# Nanobody variants against heat shock protein HspQ

Target, HspQ: MIASKFGIGQQVRHSLLGYLGVVVDIDPVYSLSEPSPDELAVNDELRAAPWYHVVMEDDNGLPVHTYLAEAQLSSELQDEHPEQPSMDELAQTIRKQLQAPRLRN

Starting nanobody (VHH): EVQLVESGGGLVQPGGSLRLSCAASGFTLSDANMSWVRQAPGKGLEWVATIRKRRGRTDYVDSVKGRFTISRDNAKKSLYLQMNSLRAEDTAVYYCAKAGSGLPQIDSRGQGTLVTVSS

The two are predicted to dock like this:
Amino acid sequence: MIASKFGIGQQVRHSLLGYLGVVVDIDPVYSLSEPSPDELAVNDELRAAPWYHVVMEDDNGLPVHTYLAEAQLSSELQDEHPEQPSMDELAQTIRKQLQAPRLRN
Amino acid sequence: EVQLVESGGGLVQPGGSLRLSCAASGFTLSDANMSWVRQAPGKGLEWVATIRKRRGRTDYVDSVKGRFTISRDNAKKSLYLQMNSLRAEDTAVYYCAKAGSGLPQIDSRGQGTLVTVSS
Repeated sequence: MIASKFGIGQQVRHSLLGYLGVVVDIDPVYSLSEPSPDELAVNDELRAAPWYHVVMEDDNGLPVHTYLAEAQLSSELQDEHPEQPSMDELAQTIRKQLQAPRLRN
Repeated sequence: EVQLVESGGGLVQPGGSLRLSCAASGFTLSDANMSWVRQAPGKGLEWVATIRKRRGRTDYVDSVKGRFTISRDNAKKSLYLQMNSLRAEDTAVYYCAKAGSGLPQIDSRGQGTLVTVSS
């Protein structure tokens, strides 16, 4: 069981940069083999905290994958973002898939 | 080594203006997404504005839209925040921030400059 602040399908914002994003997967700890935590000077507390695969938009509005520590994210409370409709659609699609009874049987 | 040094803070009356500067070194400014964040006394960090790399798309938190303008001068290696129509609730320490590149994304932040809006 992952003790994580954010859930898959949740919309979030980058806490320093304001980017809207959607959580698409969660690692309970830093899980990239490269770069290693030592190469990034990531301490033991950050290694043990959740890390998030988040889809955000690049400068052209195209989806880009990023990998962010829990401390780099904040909750997004608005459900609708008219300037970024593809992010709303992604979040809705993921949430619908998680709620589908046939997939959980 | 990435260094970000903010300046230009001070005391200003409501309705007044200030221009904050952020001297950037250790990277090419036009290749980074840059932002301003602020922390009011006793509060958490609040994102204020972002300017994206190269083409310079800007975004703002709703409470400052129409009053604040983020910009950069790549030749001077400086990021700016022009703050107009200042209000008491704009009182905060303002920080310049640089988005990391790559996977994972590791960001950098300066030490901050204090803005006080008071009569």

The site centred on target Leu16, Leu17, Gly18 and Tyr19, with the acidic Asp59 nearby. In the starting design, binder Val37, Leu45 and Trp47 in the framework and Ala99 in CDR3 gathered around the leucines, while binder Asn33 in CDR1 met target Tyr19 and CDR2 reached target Asp59.

All complexes described here were modelled, and the outcomes were predicted from them rather than measured. Residues are numbered sequentially along each chain, not by an antibody scheme. Each mutant was compared with the reference, the best design up to that point.

## CDR1, CDR2 and accompanying CDR3 positions

With binder serine 35 changed to tyrosine and threonine 50 to aspartate, the nanobody was predicted to bind far worse. Ser35 had grazed target Leu16 and Leu17, and Thr50 had hydrogen-bonded to the Leu17 backbone. The mutant could not be placed reliably. A bulky ring or a charge may have been hard to accommodate beside the leucines.

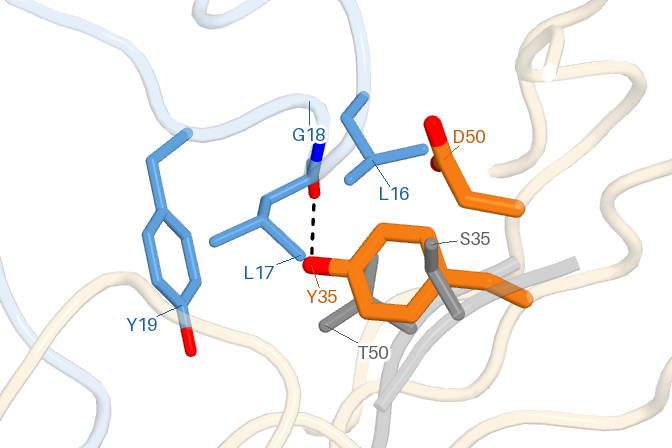
Serine 35 to tyrosine and threonine 50 to aspartate near target Leu16 to Tyr19, with old side chains gray, new ones orange and target residues blue. These views use one predicted model apiece and draw its polar contacts as dashes; the description keeps to bonds found in a majority of the models.

Replacing binder asparagine 33 with methionine and aspartate 107 with leucine sent predicted binding sharply downward. Asn33 had rested against target Tyr19 and hydrogen-bonded to it, whereas Asp107 had no lasting contact. No dependable complex emerged, so the loss of a polar partner for the tyrosine was only a possible cause.

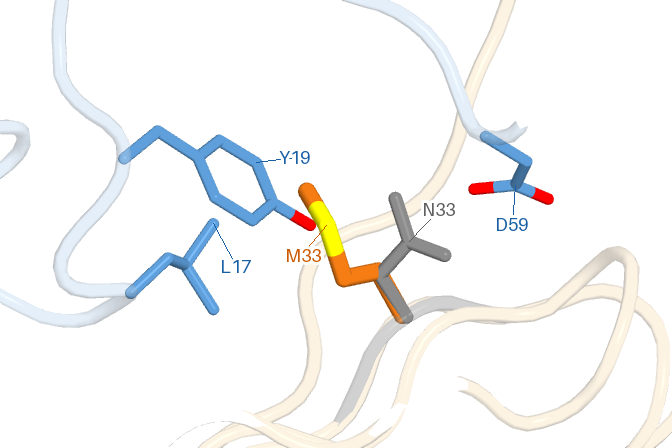
Asparagine 33 to methionine, overlaid on the earlier pose, near target Leu17, Tyr19 and Asp59.

With binder arginine 57 changed to aspartate and glutamine 105 to leucine, the modelled hold on the target loosened greatly. Arg57 had no regular partner, and Gln105 had only brushed target His14, Leu17 and Gln72. The mutant's placement was uncertain, and these sparse contacts did not explain so large a loss.

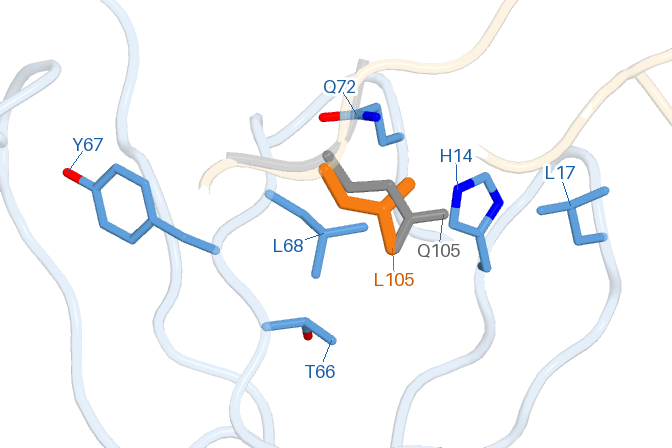
Glutamine 105 to leucine near target His14, Leu17 and Gln72.

When binder serine 35 became asparagine and arginine 52 became isoleucine, binding was expected to weaken severely. Ser35 had lightly touched the target leucines, while Arg52 had lain against target Tyr19 and formed a salt bridge with target Asp59. Isoleucine cannot supply that charge, which may help explain why no convincing pose was found.

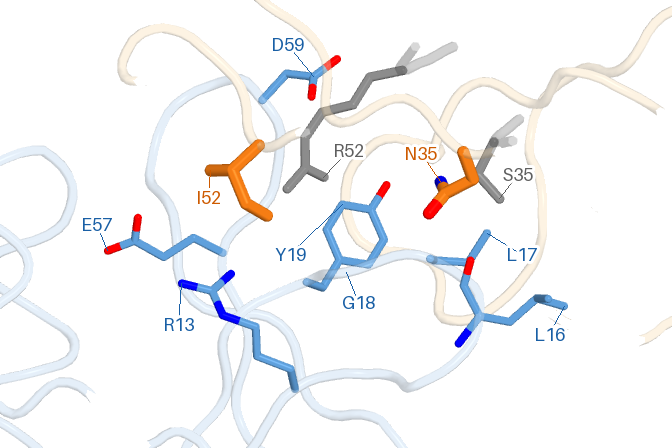
Serine 35 to asparagine and arginine 52 to isoleucine near target Leu16, Leu17, Tyr19 and Asp59.

The binder was next modified by changing arginine 52 to serine and proline 104 to phenylalanine, and its predicted affinity fell steeply. Serine lacks the reach and charge that Arg52 had brought to target Tyr19 and Asp59. Pro104 had no stable contact, but without a trustworthy pose, harm from the added ring could not be excluded.

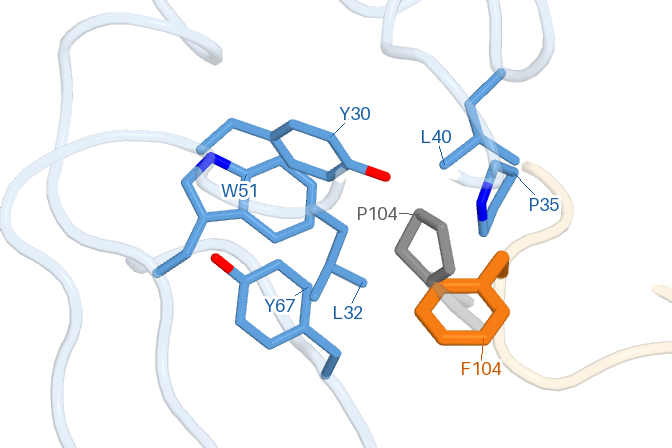
Proline 104 to phenylalanine near target Tyr30, Leu40, Trp51 and Tyr67.

## CDR3 and the surroundings of target Tyr19

With binder glutamine 105 to glycine as the only replacement, the mutant was predicted to bind worse. Gln105 had made only glancing contact with target His14, Leu17 and Gln72, yet the mutant had no reliable pose. Glycine may have made the loop too flexible.

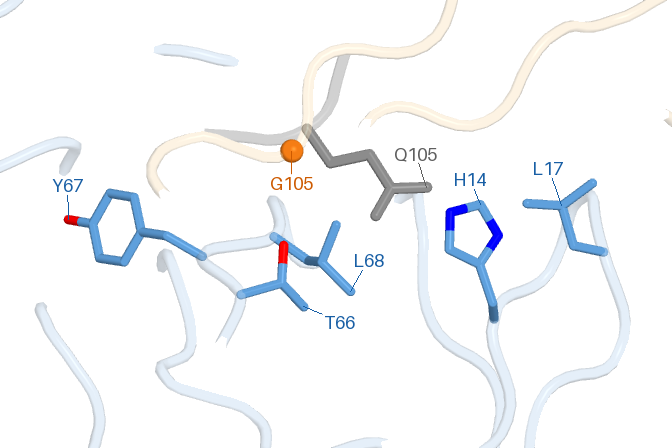
Glutamine 105 to glycine near target His14, Leu17 and Leu68.

Changing binder leucine 103 to aspartate moved predicted binding upward, and this mutant became the reference. Leu103 had only skimmed target His65, and Asp103 found no consistent partner, so their contacts did not explain the gain. The effect may have been indirect: in the new reference, neighbouring Pro104 lay against target His14, Tyr19, Met56, Thr66 and Leu68.

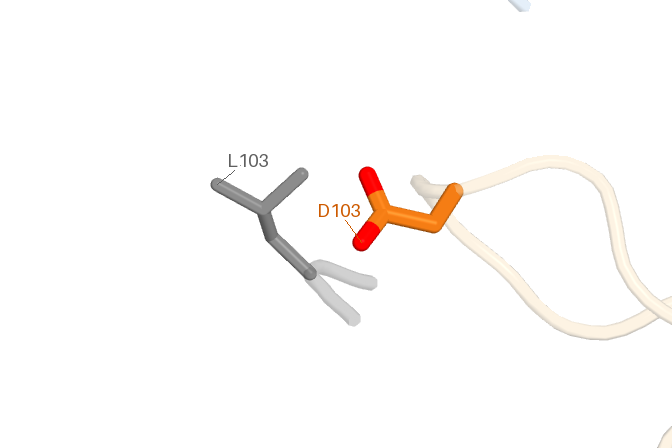
Leucine 103 to aspartate, with the old binder overlaid on the new pose and no target residue close enough to draw.

With binder asparagine 33 changed to aspartate and proline 104 to threonine, the modelled hold tightened, and both replacements were carried forward. Asp33 kept the hydrogen bond and packing with target Tyr19. Thr104 retained proline's backbone bond to target His14, although its packing narrowed to Thr66.

Elsewhere, binder Ser35 and Arg52 gained hydrogen bonds to the backbones of target Leu16 and Glu57, respectively. Binder Lys53 and Arg57 lost salt bridges, and binder Trp47 lost a backbone bond to target Ser15. The interface seemed to have resettled, and neither replacement could take sole credit.

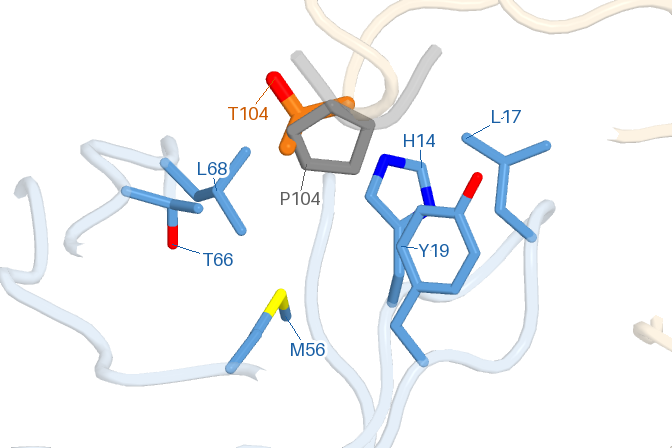
Proline 104 to threonine near target His14, Tyr19, Met56, Thr66 and Leu68.

When binder threonine 50 became isoleucine and arginine 52 became glutamate, binding was expected to weaken greatly. Ile50 touched target Tyr19 but gave up the hydrogen bond to the Leu17 backbone. Glu52 kept none of arginine's contacts with target Tyr19, Glu57, Asp58 and Asp59, plausibly because that acidic stretch repelled it.

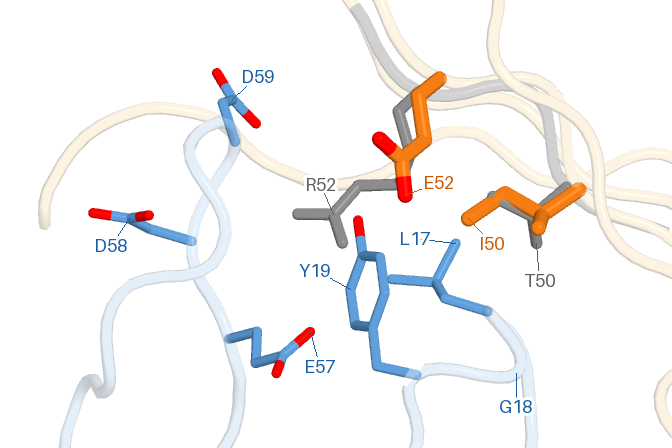
Threonine 50 to isoleucine and arginine 52 to glutamate near target Leu17, Tyr19 and Glu57 to Asp59.

Changing binder alanine 32 to serine and aspartate 103 back to leucine raised predicted affinity, giving a new reference. Position 32 had no persistent contact before or after. Asp103 had by now acquired a backbone hydrogen bond to target Tyr19; Leu103 instead nestled against target Tyr19, Val64 and Thr66, and binder Thr104 gained a backbone bond to target Gln72.

Leucine had earlier been the poorer choice at 103. With Asp33 and Thr104 present, the loop may have been placed to use a hydrophobic side chain, although a contribution from Ser32 remained possible.

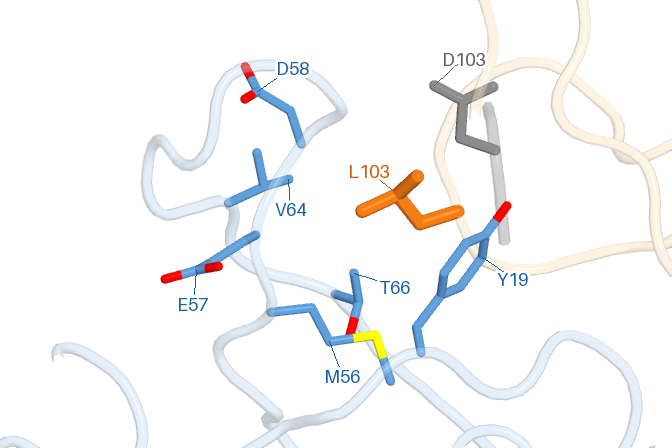
Aspartate 103 to leucine near target Tyr19, Val64 and Thr66.

## The target's acidic stretch and leucine patch

With binder arginine 52 changed to tyrosine and binder aspartate 59 to glutamate, the mutant was predicted to bind far worse. Tyr52 still met target Tyr19 but no longer engaged target Glu57 to Asp59. Binder Glu59 preserved a salt bridge with target Arg13 while approaching the like charge of target Glu83. Either change could have been costly.

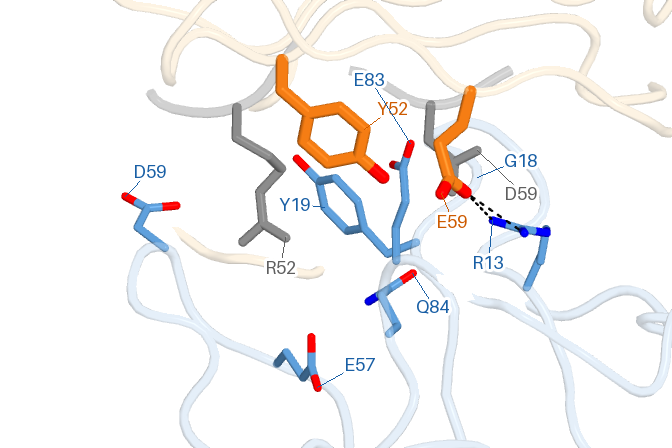
Binder arginine 52 to tyrosine and aspartate 59 to glutamate near target Arg13, Tyr19, Asp59 and Glu83.

For binder aspartate 33 to tryptophan with lysine 53 to tyrosine, the predicted direction was steeply downward. Trp33 lay against target Tyr19 and Met56 and bonded to the Leu17 backbone, but the hydrogen bond to Tyr19 disappeared. Tyr53 scarcely reached target Asp59, where lysine had rested. Binder Ser35 and Trp47 also lost their bonds to the target leucine backbones, suggesting that the added bulk disturbed the fit.

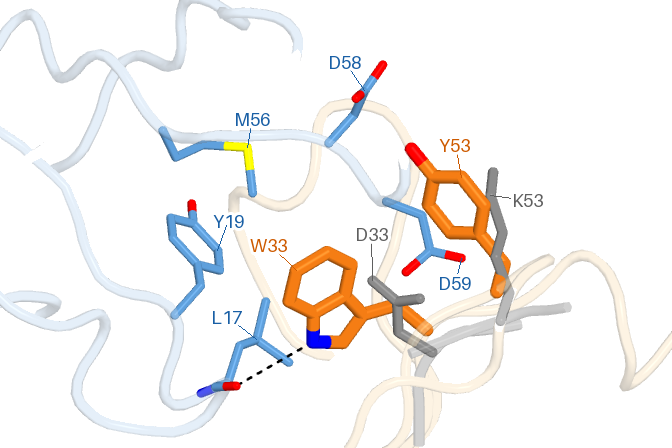
Aspartate 33 to tryptophan and lysine 53 to tyrosine near target Leu17, Tyr19, Met56 and Asp59.

With binder alanine 99 changed to leucine and glutamine 105 to glycine, the computed hold loosened greatly. Ala99 had fitted against target Leu17, whereas Leu99 met Tyr19; position 105 remained marginal. Binder Ser35, Val37 and Trp47 all lost interactions with the target leucines. Crowding was plausible, but glycine 105 had already been unfavourable alone.

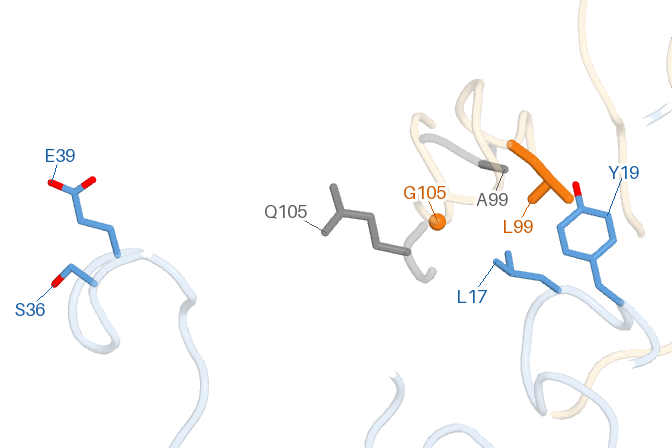
Alanine 99 to leucine and glutamine 105 to glycine near target Leu17, Tyr19 and Glu39.

When binder arginine 52 became lysine and arginine 55 became tyrosine, binding was expected to weaken sharply. Lys52 formed a salt bridge with target Asp59 but lacked arginine's broad packing and its bond to the target Glu57 backbone. Tyr55 lost a faint contact with target Asn60. Positive charge alone may not have been enough at 52, though the paired replacement left this unproven.

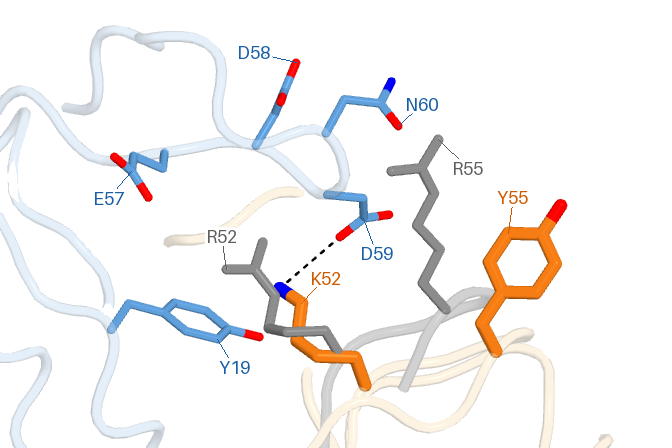
Arginine 52 to lysine and arginine 55 to tyrosine near target Tyr19 and Glu57 to Asn60.

The binder was modified by changing arginine 52 to tryptophan and threonine 104 to phenylalanine, and its predicted affinity fell far below that of the reference. Of arginine's target partners, Trp52 kept only Asp59. Phe104 retained target Leu68 and the backbone bond to Gln72, but lost Thr66 and the bond to His14. Larger rings apparently could not make up for the missing polar interactions.

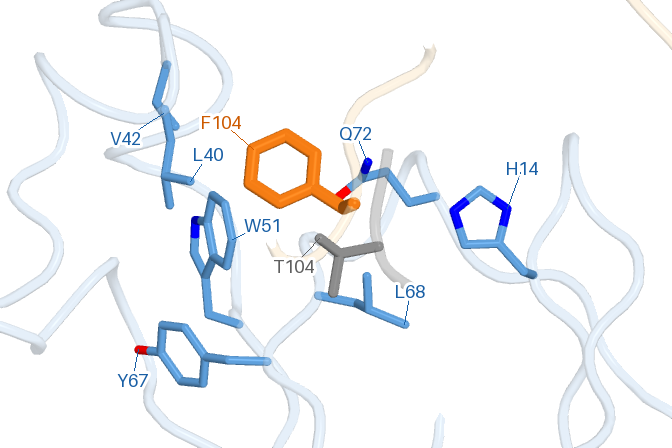
Threonine 104 to phenylalanine near target His14, Leu68 and Gln72.

With binder aspartate 33 returned to asparagine and arginine 54 changed to lysine, the mutant was predicted to bind far worse. Asn33 kept the same contacts with target Tyr19, and Lys54 exchanged a light touch on target Asp59 for a hydrogen bond to Asn60. Binder Arg52 traded packing on target Asp58 and Asp59 for a salt bridge, and binder Trp47 lost its bond to target Leu17. Aspartate's charge may have helped position Arg52, but the contacts at the replaced positions did not explain the loss.

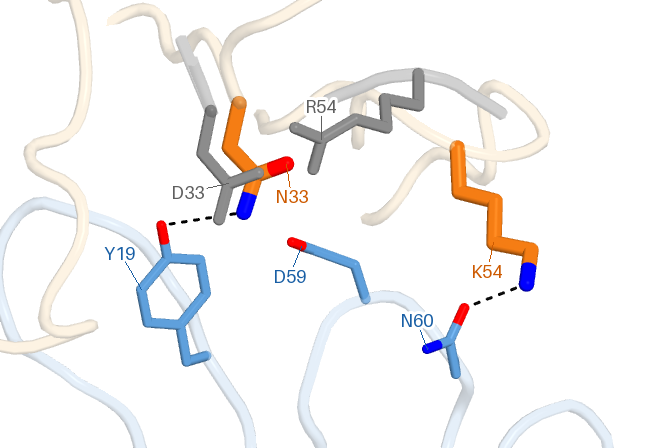
Aspartate 33 to asparagine and arginine 54 to lysine near target Tyr19, Asp59 and Asn60.

## The CDR3 flank

With binder arginine 54 and glutamine 105 each changed to lysine, the modelled hold was essentially unchanged, and the reference was retained. Lys54 grazed target Asp59 as arginine had. Lys105 leaned on target Asp38 in place of faint contacts with His14, Leu17 and Glu39. The tolerance of Lys54 here pointed to Asn33 as the likelier liability in the preceding mutant.

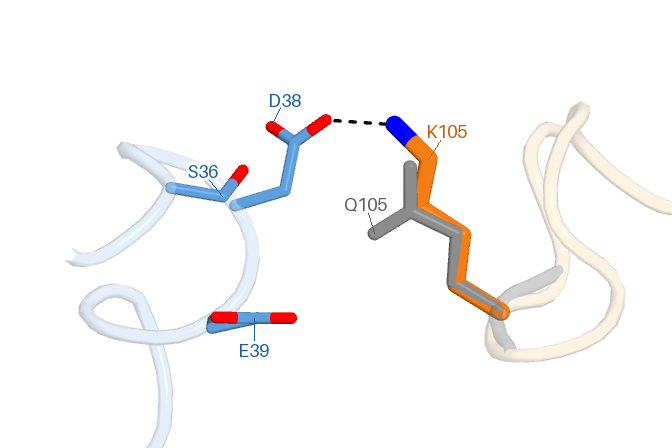
Glutamine 105 to lysine near target Ser36, Asp38 and Glu39.

When binder alanine 99 became leucine and threonine 104 became valine, binding was expected to weaken greatly. Leu99 kept contact with target Leu17 and added His14, but the pose shifted. Val104 lost the backbone bonds to target His14 and Gln72 and lay instead among target Tyr30, Pro35, Leu40, Trp51 and Tyr67. Binder Leu45, Trp47 and Arg52 each lost packing, so the new hydrophobic contacts seemed to come at the expense of the central fit.

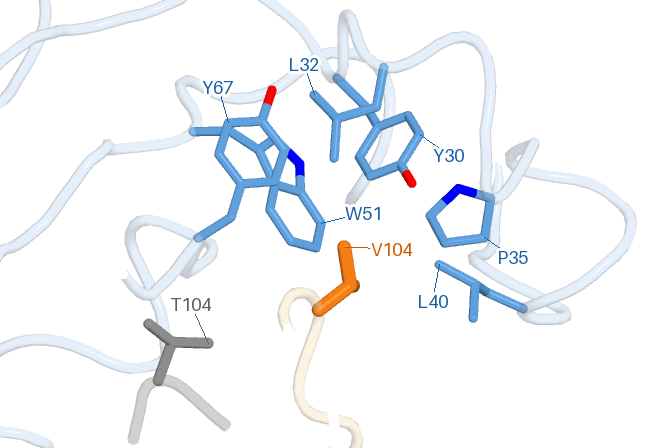
Threonine 104 to valine, with the old binder overlaid on the new pose, near target Tyr30, Pro35, Leu40, Trp51 and Tyr67.

## The interface as a whole

The best design was the reference established by alanine 32 to serine and aspartate 103 to leucine. It differed from the start by Ser32, Asp33 and Thr104, was predicted to bind far better, and had a confidently modelled interface.

Final nanobody: EVQLVESGGGLVQPGGSLRLSCAASGFTLSDSDMSWVRQAPGKGLEWVATIRKRRGRTDYVDSVKGRFTISRDNAKKSLYLQMNSLRAEDTAVYYCAKAGSGLTQIDSRGQGTLVTVSS

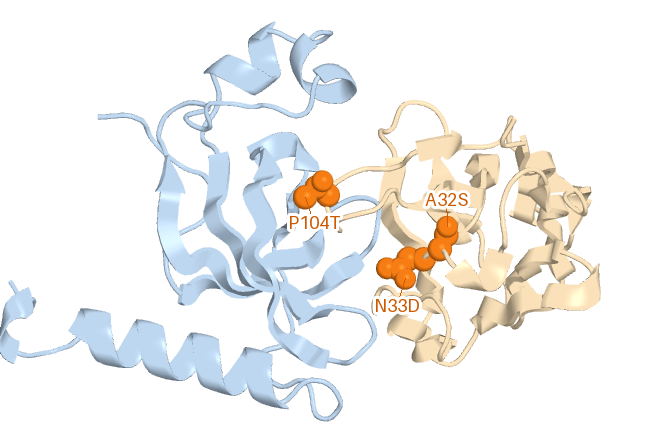
The whole final complex, with the target pale blue, the binder pale orange and side chains that differ from the start as orange spheres.

The predictions favoured a close hydrophobic fit around target Leu16 and Leu17, supplied by binder Val37, Leu45, Trp47, Ala99 and Ile106, with binder Ser35, Trp47 and Thr50 hydrogen-bonding to the target backbone. Beside target Tyr19, they favoured aspartate at binder position 33 and arginine at 52, which also reached target Glu57 to Asp59. In that setting, CDR3 did best with a hydrophobic leucine at 103 and a small, polar threonine at 104, whose backbone bonded to target His14 and Gln72. Binder Asp59 and Asp62 added polar contacts with target Arg13 and Gln78, respectively, and lysines were tolerated together at binder positions 54 and 105.

The predictions disfavoured glycine at binder position 105 and every mutant that replaced Arg52 or Thr50 or put bulkier side chains at 33, 35 or 99. Mutants with phenylalanine or valine at 104 also fared badly. Apart from glycine 105, these warnings came from paired replacements, but together they favoured preserving the snug leucine patch and its backbone hydrogen bonds over adding larger side chains.